# Varying a minibinder against a BadF/BadG/BcrA/BcrD ATPase

The target is a BadF/BadG/BcrA/BcrD ATPase family protein from Gammaproteobacteria, possibly a single domain of it.

Target sequence: AYGACLGAHLGEEGAIMIAGTGSCGILLKGGKQYVVGGREFPISDQGSGAVMGLRLIQQVLLAQDGIRPHTPLCDVVMNHFNHDIDSIVAWSKTALPRDYGQFSPQIFSHAYCGDPLAIELLKQTAADIEMFLIALHRK

Starting binder sequence: MLRDFVERRLLVFSAKPSEDFESALEDEDGNPDVEVEVDEDGNVLILYFVRNEDGTVDFQIIIILR

Folding the sequences together gives this model.
Amino acid sequence: AYGACLGAHLGEEGAIMIAGTGSCGILLKGGKQYVVGGREFPISDQGSGAVMGLRLIQQVLLAQDGIRPHTPLCDVVMNHFNHDIDSIVAWSKTALPRDYGQFSPQIFSHAYCGDPLAIELLKQTAADIEMFLIALHRK
Amino acid sequence: MLRDFVERRLLVFSAKPSEDFESALEDEDGNPDVEVEVDEDGNVLILYFVRNEDGTVDFQIIIILR
Repeated sequence: AYGACLGAHLGEEGAIMIAGTGSCGILLKGGKQYVVGGREFPISDQGSGAVMGLRLIQQVLLAQDGIRPHTPLCDVVMNHFNHDIDSIVAWSKTALPRDYGQFSPQIFSHAYCGDPLAIELLKQTAADIEMFLIALHRK
Repeated sequence: MLRDFVERRLLVFSAKPSEDFESALEDEDGNPDVEVEVDEDGNVLILYFVRNEDGTVDFQIIIILR
């Protein structure tokens, strides 16, 4: 599904990578189409807001267990769920990719203000996007 | 290779520090407030926030490789 959305822009040869709620990359080369990623959250779509949000939830739960440091970004998540871990677990059983991606603006704004968890999440997201770009470049 | 380009843009892509985050989604004309950068090799990165039909906000990044 995600790969079809990318193709119209290229026209000829070229490569494009899109990351939003999901992610997908496409290369048109030598009359062939090469697609990377885009196989659905949660097993694919690295570099997307959905995967970044999933990582945020995981890190928040680790912070609640005392394994990772607590940061102001963790408070955003815990406030959203009324400080109830069981609510997070229940929500996760039916949550859609966009439900995970909804935390993206808070991740960016907290990273702008120096939140170390937010910065780590954005760096990982950049690394994920890069791996797809490298794969496209190699085709 | 492209990691520094993408990482830098993600890290410096600012959501304006304001009480009303939604007001930072659009420019003065009501269009999405889009960040565009071109690196030294001609690769284009486009980054902005988008509002979904359900009211949630997400980011969108589009990278066009030269």

Every structure and outcome here is a computer prediction, and nothing has been measured in a lab.

## Around the target's Phe108

The first variant puts isoleucine in place of the binder's Leu10 and leucine in place of Phe49. Both original residues rest on the target's Phe108, with Leu10 also touching Thr125 and Ala126, and Phe49 touching Pro105. Owing to these changes, the predicted complex weakens, and the starting design remains the running best. No reliable binding arrangement emerges. Either the reshaped side chain at 10 or the lost ring at 49 could spoil the fit.

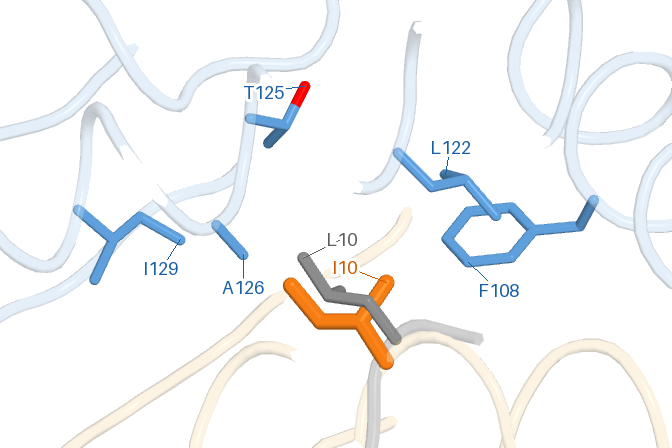
Isoleucine in place of Leu10 near the target's Phe108, Thr125 and Ala126, with the old side chain gray, the new one orange and target residues blue. Throughout, dashed lines are the polar contacts of just the one model drawn; some don't hold up in repeat predictions, and the text doesn't count them.

Next come alanine in place of both Ser14 and Pro17, leucine in place of Phe21, and valine in place of Asp58. Ser14 and, faintly, Pro17 touch the target's Tyr112, Phe21 meets Pro105, and Asp58 hydrogen-bonds to Thr21 and Ser104. With these changes, predicted binding comes out stronger, and all four carry forward. Both alanines reach the target's Phe108, Leu21 stays on Pro105, and Val58 keeps only a contact with Gly101. Added nonpolar packing may outweigh the lost hydrogen bonds, though no single change can be credited.

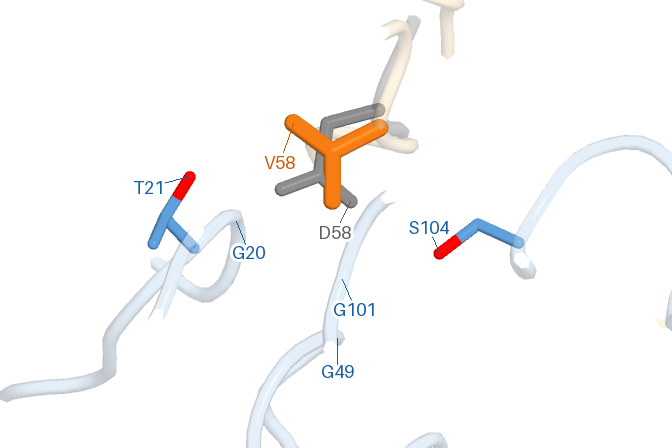
Valine in place of Asp58, with the target's Thr21, Gly101 and Ser104.

## The binder's third strand

This variant has phenylalanine in place of Ile61 and leucine in place of Ile62. Ile61 pairs its backbone with the target's Ala19 and touches Ile129, while Ile62 lies against Ile16 and Ile18. Assuming the binder acquires both changes, the complex is expected to be far less stable. The model cannot place it with confidence. Isoleucine branches at its beta carbon, next to the backbone, a shape that suits strands, so replacing it here may disturb the pairing with the target's strand.

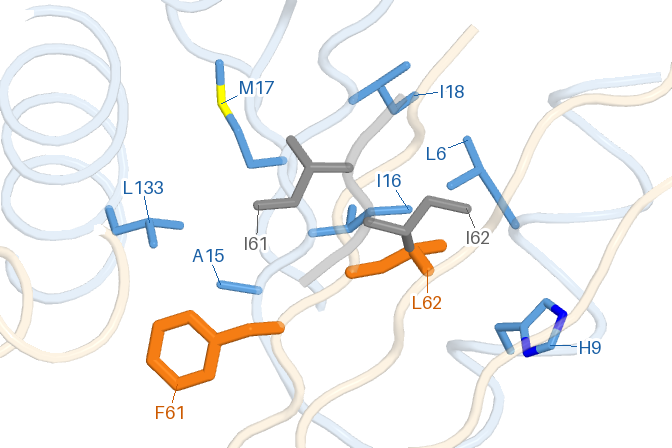
Phenylalanine in place of Ile61 and leucine in place of Ile62, with the target's Ile16, Met17 and Ile18.

Leucine now goes in place of Glu7, which touches the target's Lys123 and Ala126, and tyrosine in place of Phe59, which nestles against Ser48, Gly49, Met52 and Phe108. Owing to this pair, the modelled complex weakens. Leu7 adds the target's Leu122, and Tyr59 hydrogen-bonds to the backbone from Gly47 to Gly49. However, the binder's Leu11, Asp54 and Ile61 each lose a packing contact, so the new interactions may come at the expense of fit elsewhere.

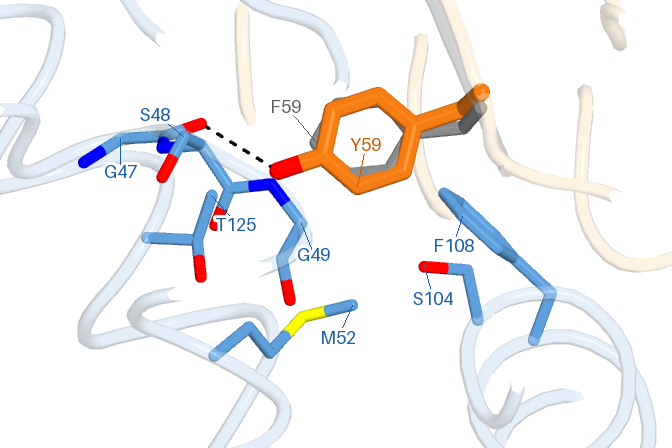
Tyrosine in place of Phe59, with the target's Gly47, Ser48, Gly49, Met52 and Phe108.

Another variant carries phenylalanine in place of Leu2, which touches the target's Leu133, and threonine in place of Ile62, the neighbor of its Ile16 and Ile18. With these changes, computed binding comes out far weaker than for the running best, and the binder's position is uncertain. Threonine keeps the beta branch but is smaller and polar. Since the variant with leucine at 62 also fared badly, this site may need both isoleucine's shape and its nonpolar bulk.

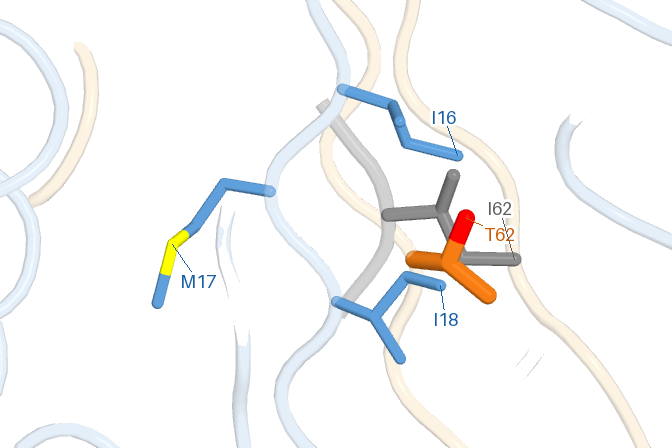
Threonine in place of Ile62, with the target's Ile16, Met17 and Ile18.

## The first helix and the site near the target's Pro105

Here glutamate stands in place of Phe13, which packs against the target's Phe108, and threonine in place of Gly30, a loop residue with no consistent target contact. Assuming the binder acquires these changes, the predicted complex will be far less stable. No trustworthy arrangement is found. A negative charge is a poor substitute for a ring against Phe108, although losing the flexible glycine could also strain the binder's fold.

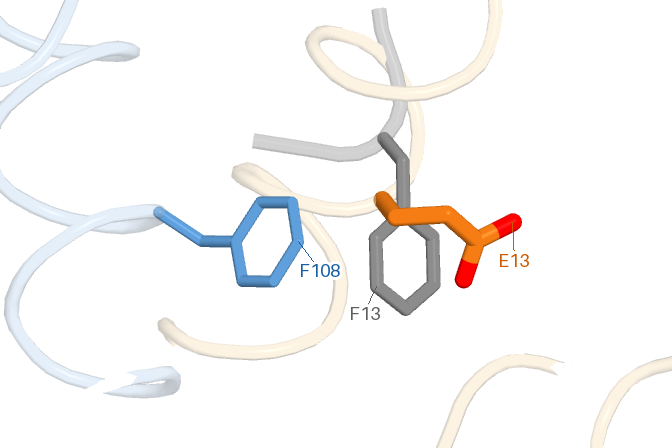
Glutamate in place of Phe13, with the target's Phe108.

The next variant has valine in place of Glu7, serine in place of Ala14, and leucine in place of both Phe49 and Val58. Glu7 meets the target's Lys123 and Ala126, Ala14 its Phe108 and Tyr112, Phe49 its Pro105 and Phe108, and Val58 its Gly101. Owing to these changes, the predicted complex weakens sharply, leaving no dependable contacts to inspect. Leucine at 49 recurs from an earlier losing variant, which makes it a suspect without isolating it.

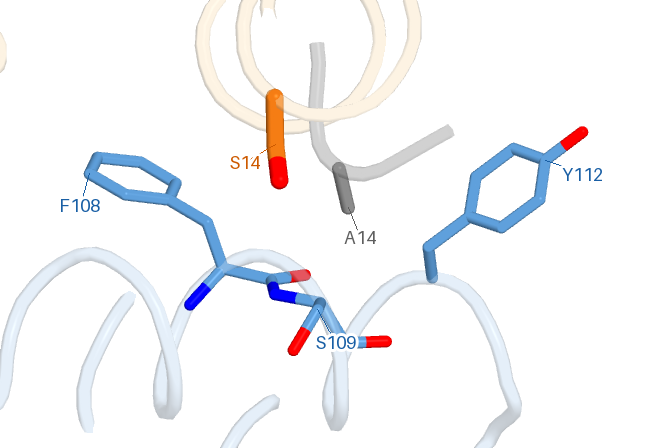
Serine in place of Ala14, with the target's Phe108, Ser109 and Tyr112.

At the start of the third strand, phenylalanine goes in place of Val57 and proline in place of Val58. These valines touch the target's Pro105 and Gly101, respectively. With both changes, modelled binding comes out weaker than for the running best. Phe57 shifts to the target's Ser104, Pro58 has no lasting partner, and the binder's first helix loses contacts too. Proline lacks a backbone NH and fits strands poorly, so it may distort this segment.

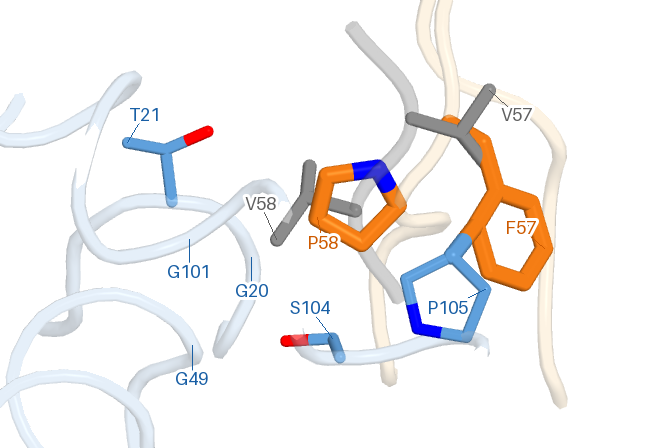
Phenylalanine in place of Val57 and proline in place of Val58, with the target's Gly101, Ser104 and Pro105.

The first helix then takes tryptophan in place of Phe5, leucine in place of Glu7 and lysine in place of Ala15. Phe5 has no regular target contact, Glu7 touches the target's Lys123 and Ala126, and Ala15 its Tyr112. Assuming the binder acquires all three, the complex is predicted to be more stable, making this the running best. Trp5 still lacks a partner, Lys15 stays on Tyr112, and Leu7 adds the target's Leu122. That nonpolar contact may help, but it also formed in the losing variant with Tyr59, so the accompanying changes seem to matter.

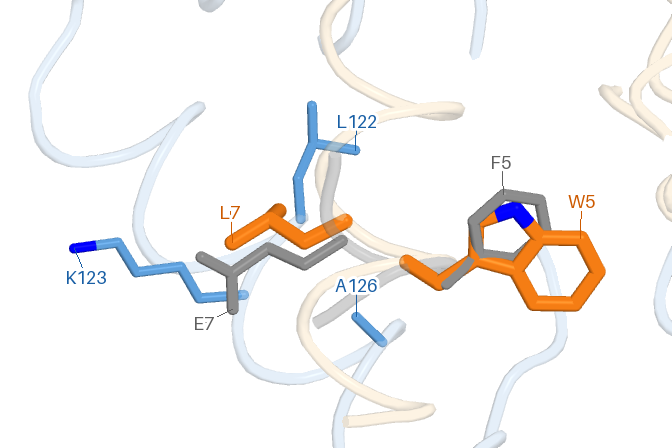
Leucine in place of Glu7 and tryptophan in place of Phe5, with the target's Leu122, Lys123 and Ala126.

Now alanine is tried in place of Val6, leucine in place of Phe13 and lysine in place of Val57. Val6 rests on the target's Ala126 and Ile129, Phe13 on Phe108, and Val57 on Pro105. Owing to these changes, the computed complex weakens greatly. Ala6 and Leu13 keep their partners, but Lys57 only grazes the target, and the binder's Ile61 loses its packing against Ala19 and Ile129. Smaller nonpolar side chains and an added charge plausibly loosen the fit.

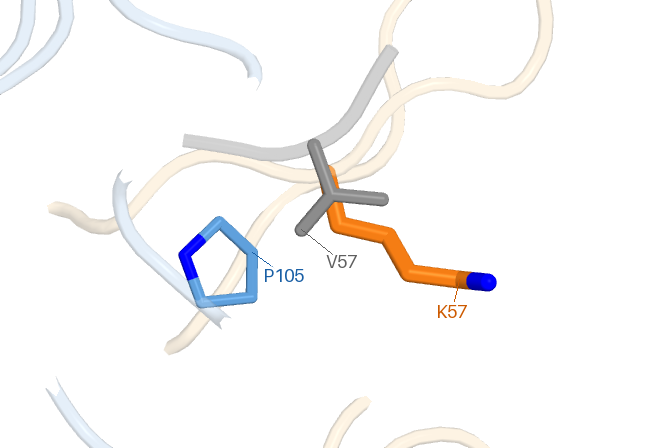
Lysine in place of Val57, with the target's Pro105.

## Along the target's helix from Ile119 to Leu133

This variant places arginine in place of Leu11, which now only brushes the target's Leu122, and methionine in place of Gln60, which skims Ile18, Ala19 and Gly20. With these changes, predicted binding comes out weaker than for the running best. Arg11 reaches the target's Ile119 and Met60 settles on Gly20, while the binder's Asp54 stops packing against Arg98. The contacts offer no clear explanation, though arginine's charge may sit poorly near the target's Lys123.

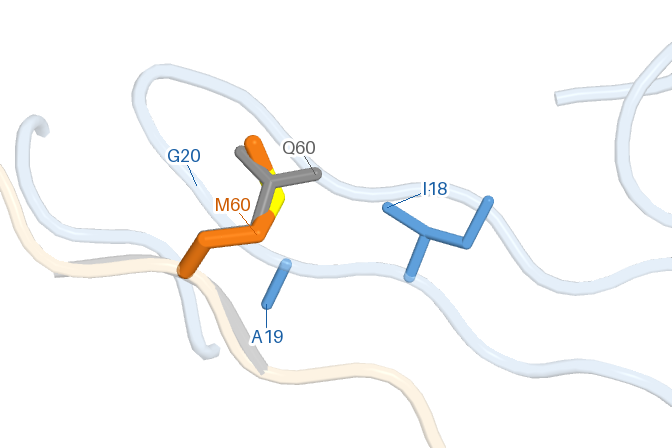
Methionine in place of Gln60, with the target's Ile18, Ala19 and Gly20.

Next are alanine in place of Leu7, glutamate in place of Leu11 and phenylalanine in place of Thr56. Leu7 covers the target's Leu122, Lys123 and Ala126, Leu11 lightly touches Leu122, and Thr56 meets Gln102. Assuming the binder acquires these changes, the modelled complex will be much less stable. Phe56 retains its partner, but Ala7 has only a backbone hydrogen bond to the target's Glu130, and Glu11 makes no persistent contact. Removing both leucines probably uncovers the nonpolar patch around Leu122.

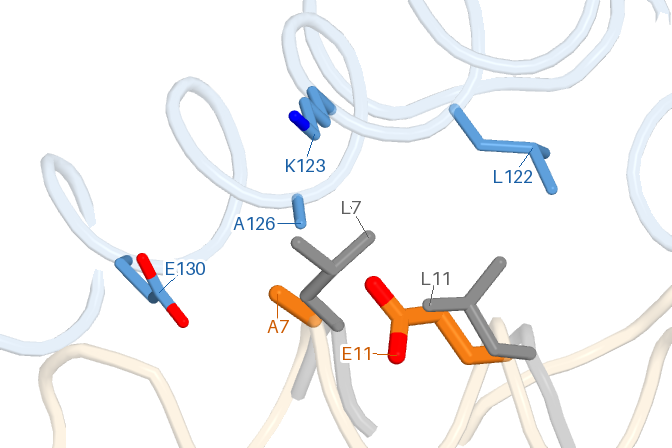
Alanine in place of Leu7 and glutamate in place of Leu11, with the target's Leu122, Lys123, Ala126 and Glu130.

Serine follows in place of Val6, with glutamate in place of Leu10 and isoleucine in place of Phe49. Val6 touches the target's Ala126 and Ile129, Leu10 its Phe108 and Ala126, and Phe49 its Pro105 and Phe108. Owing to these changes, the predicted complex weakens severely and has no well-defined arrangement. Burying polar groups costs them their contact with water, and this nonpolar surface probably offers little in return.

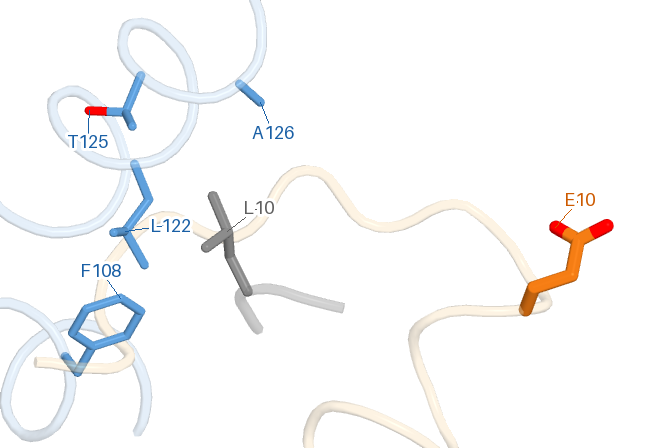
Glutamate in place of Leu10, with the variant laid onto the earlier design's pose beside the target's Phe108, Leu122, Thr125 and Ala126.

A more scattered set puts tryptophan in place of Leu7, phenylalanine in place of Leu21, and valine in place of both Asn52 and Ile63. Leu7 lies on the target's Leu122, Lys123 and Ala126, and Leu21 on Pro105. Asn52 grazes the target's Thr21 and Arg98, while Ile63 pairs with Met17 and touches Leu133. With this set, computed binding comes out far weaker than for the running best. Trp7 trades Ala126 for Ile119, the other positions largely keep their partners, and the binder's Ala17 leaves the target's Phe108 and Ser109. The bulky tryptophan may displace the helix, but these contacts do not fully explain so large a drop.

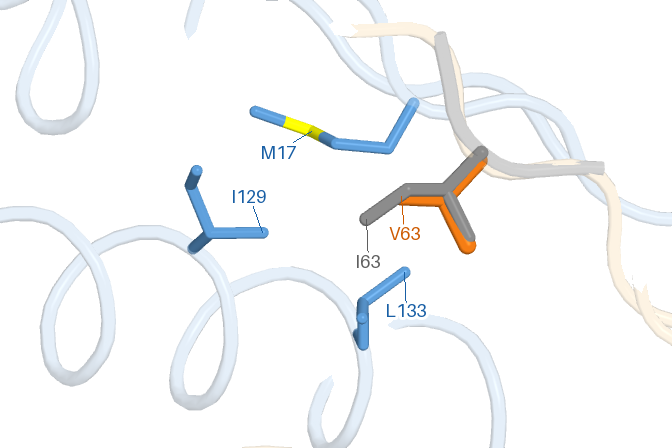
Valine in place of Ile63, with the target's Met17, Ile129 and Leu133.

The following variant has phenylalanine in place of Leu11, still in slight contact with the target's Leu122, and glycine in place of Ser18, which rests on Ser109 and Tyr112. Assuming the binder acquires both, the complex is expected to be more stable, and they join the running best. Phe11 spans the target's Ile119, Leu122 and Lys123. Gly18 makes little contact, but the binder's neighboring Glu19 gains a hydrogen bond to Tyr112. The ring may fill space that leucine left open, while glycine may let the helix end adjust.

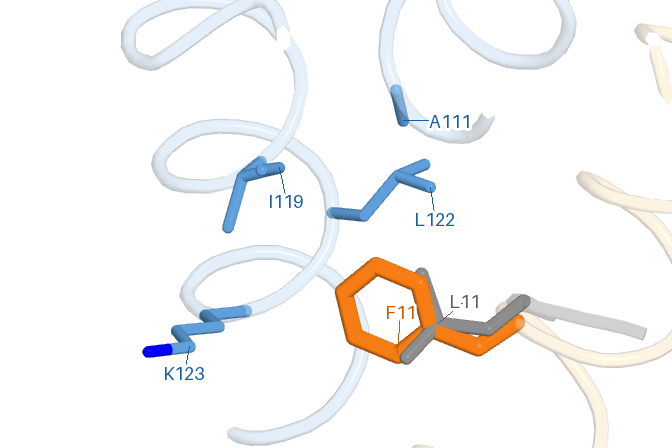
Phenylalanine in place of Leu11, with the target's Ile119, Leu122 and Lys123.

On the same face, isoleucine goes in place of Val6 and methionine in place of Leu10. Val6 touches the target's Ala126, Ile129 and Glu130, and Leu10 its Phe108 and Ala126. Owing to these changes, the predicted complex strengthens, and both are kept. Ile6 holds on to Ala126 and Ile129, while Met10 extends to the target's Leu122 and Thr125 as well. Methionine's flexible, unbranched chain may fit between the target's helices better than branched or charged side chains, although Ile6 could share the credit.

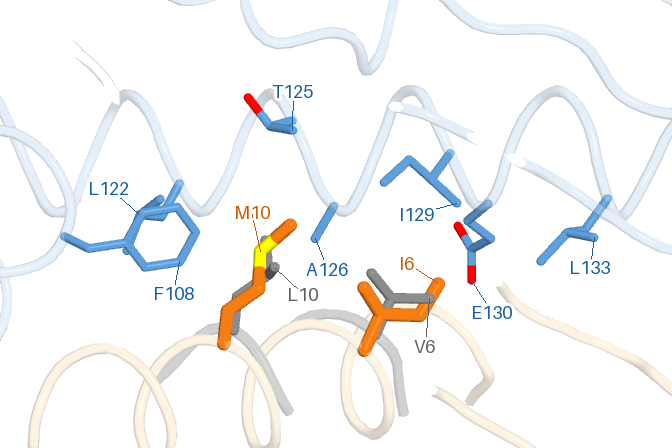
Methionine in place of Leu10 and isoleucine in place of Val6, with the target's Phe108, Leu122, Thr125, Ala126 and Ile129.

## The Phe59 pocket and the edges of the interface

Phenylalanine in place of Leu2 is now paired with tyrosine in place of Phe59. Leu2 touches the target's Leu133, and Phe59 sits among Ser48, Gly49, Met52, Ser104 and Phe108. With these changes, predicted binding comes out about equal to the running best, which stays unchanged. Phe2 adds the target's Glu130, while Tyr59 hydrogen-bonds to Gly47's backbone but gives up the Ser48 contact and a backbone bond to Ser104. Gains and losses appear to cancel.

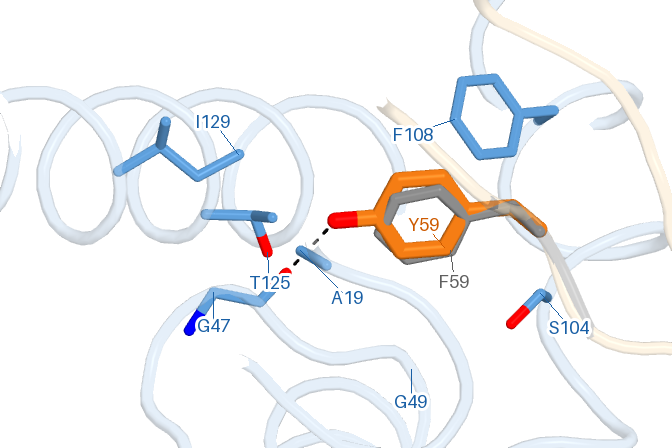
Tyrosine in place of Phe59, with the target's Gly47, Gly49, Ser104 and Phe108.

Another combination has leucine in place of Phe11, phenylalanine in place of Gly18, tyrosine in place of Glu19 and isoleucine in place of Phe49. Phe11 covers the target's Ile119 and Leu122, Gly18 skims Ser109 and Tyr112, Glu19 hydrogen-bonds to Tyr112, and Phe49 meets Pro105 and Phe108. Assuming the binder acquires these changes, the computed complex will be far less stable. Both new rings pack on Tyr112, but the hydrogen bond disappears, Leu11 makes only faint contact, and Ile49 makes no steady one. Packing added at the rim apparently cannot replace what is lost at 11 and 49.

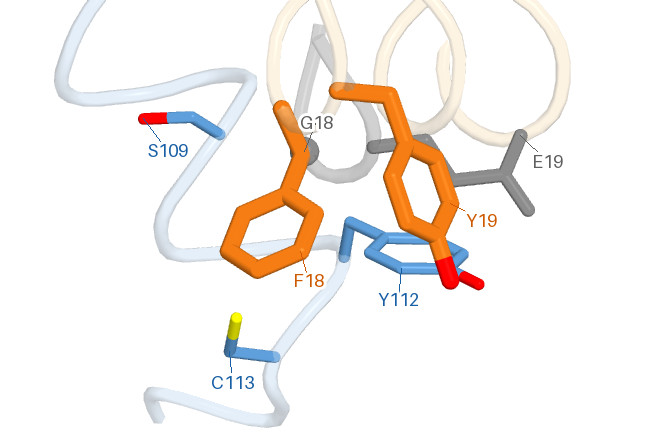
Phenylalanine in place of Gly18 and tyrosine in place of Glu19, with the target's Ser109, Tyr112 and Cys113.

Tyrosine in place of Phe59 returns, together with threonine in place of Ile62. Phe59 occupies its pocket beside the target's Met52 and Phe108, and Ile62 rests on Ile18. Owing to this pair, the predicted complex weakens drastically, and the binder cannot be placed reliably. Tyr59 and Phe2 were tolerated together, yet each fares badly alongside Thr62. This points to the loss of Ile62 as the likely cause.

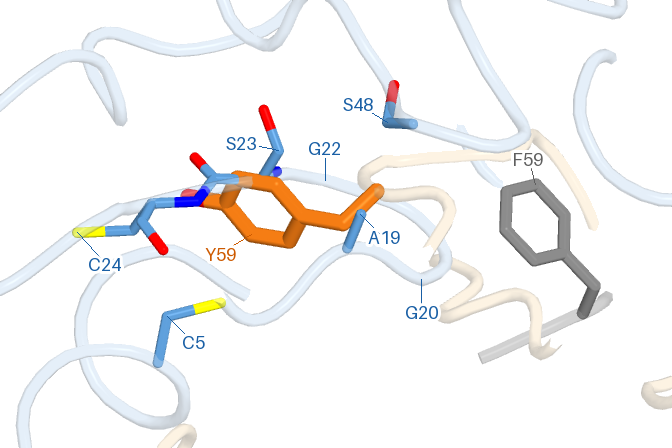
Tyrosine in place of Phe59, with the variant laid onto the earlier design's pose beside the target's Ala19, Gly20 and Ser48.

## What the target asks of a binder

The best design overall is the one that gained Ile6 and Met10. It also carries Trp5, Leu7, Phe11, Ala14, Lys15, Ala17, Gly18, Leu21 and Val58, and is predicted to bind far better than the start.

Final binder sequence: MLRDWILRRMFVFAKKAGEDLESALEDEDGNPDVEVEVDEDGNVLILYFVRNEDGTVVFQIIIILR

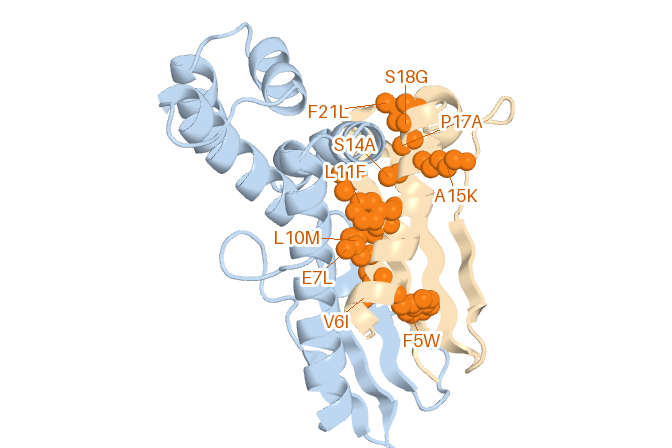
The final complex, with the target pale blue, the binder pale orange and side chains that differ from the start as orange spheres.

The predictions favor a binder strand that pairs, through Ile61, Ile63 and Leu65, with the backbone of the target's Ala19, Met17 and Ala15. Along this strand they favor isoleucine at 62, valines at 57 and 58, and phenylalanine at 59, where tyrosine shows no advantage.

They also favor a nonpolar face on the binder's first helix, with Ile6, Leu7, Met10 and Phe11 covering the target's helix from Ile119 to Ile129. The target's Phe108 is best surrounded by the binder's Phe13, Phe49 and Phe59, with small alanines at 14 and 17. Polar interactions lie at the edges, where the binder's Arg3, Glu19 and Asp54 meet the target's Glu130, Tyr112 and Arg98, respectively.

Because changes came in groups, the warnings are inferences. The predictions disfavor replacing the binder's Ile62 or Phe49, shrinking position 6, putting proline at 58, and placing charges at 10, 11, 13 or 57. They favor nonpolar side chains sized to their sites, as extra bulk alone does not reliably help.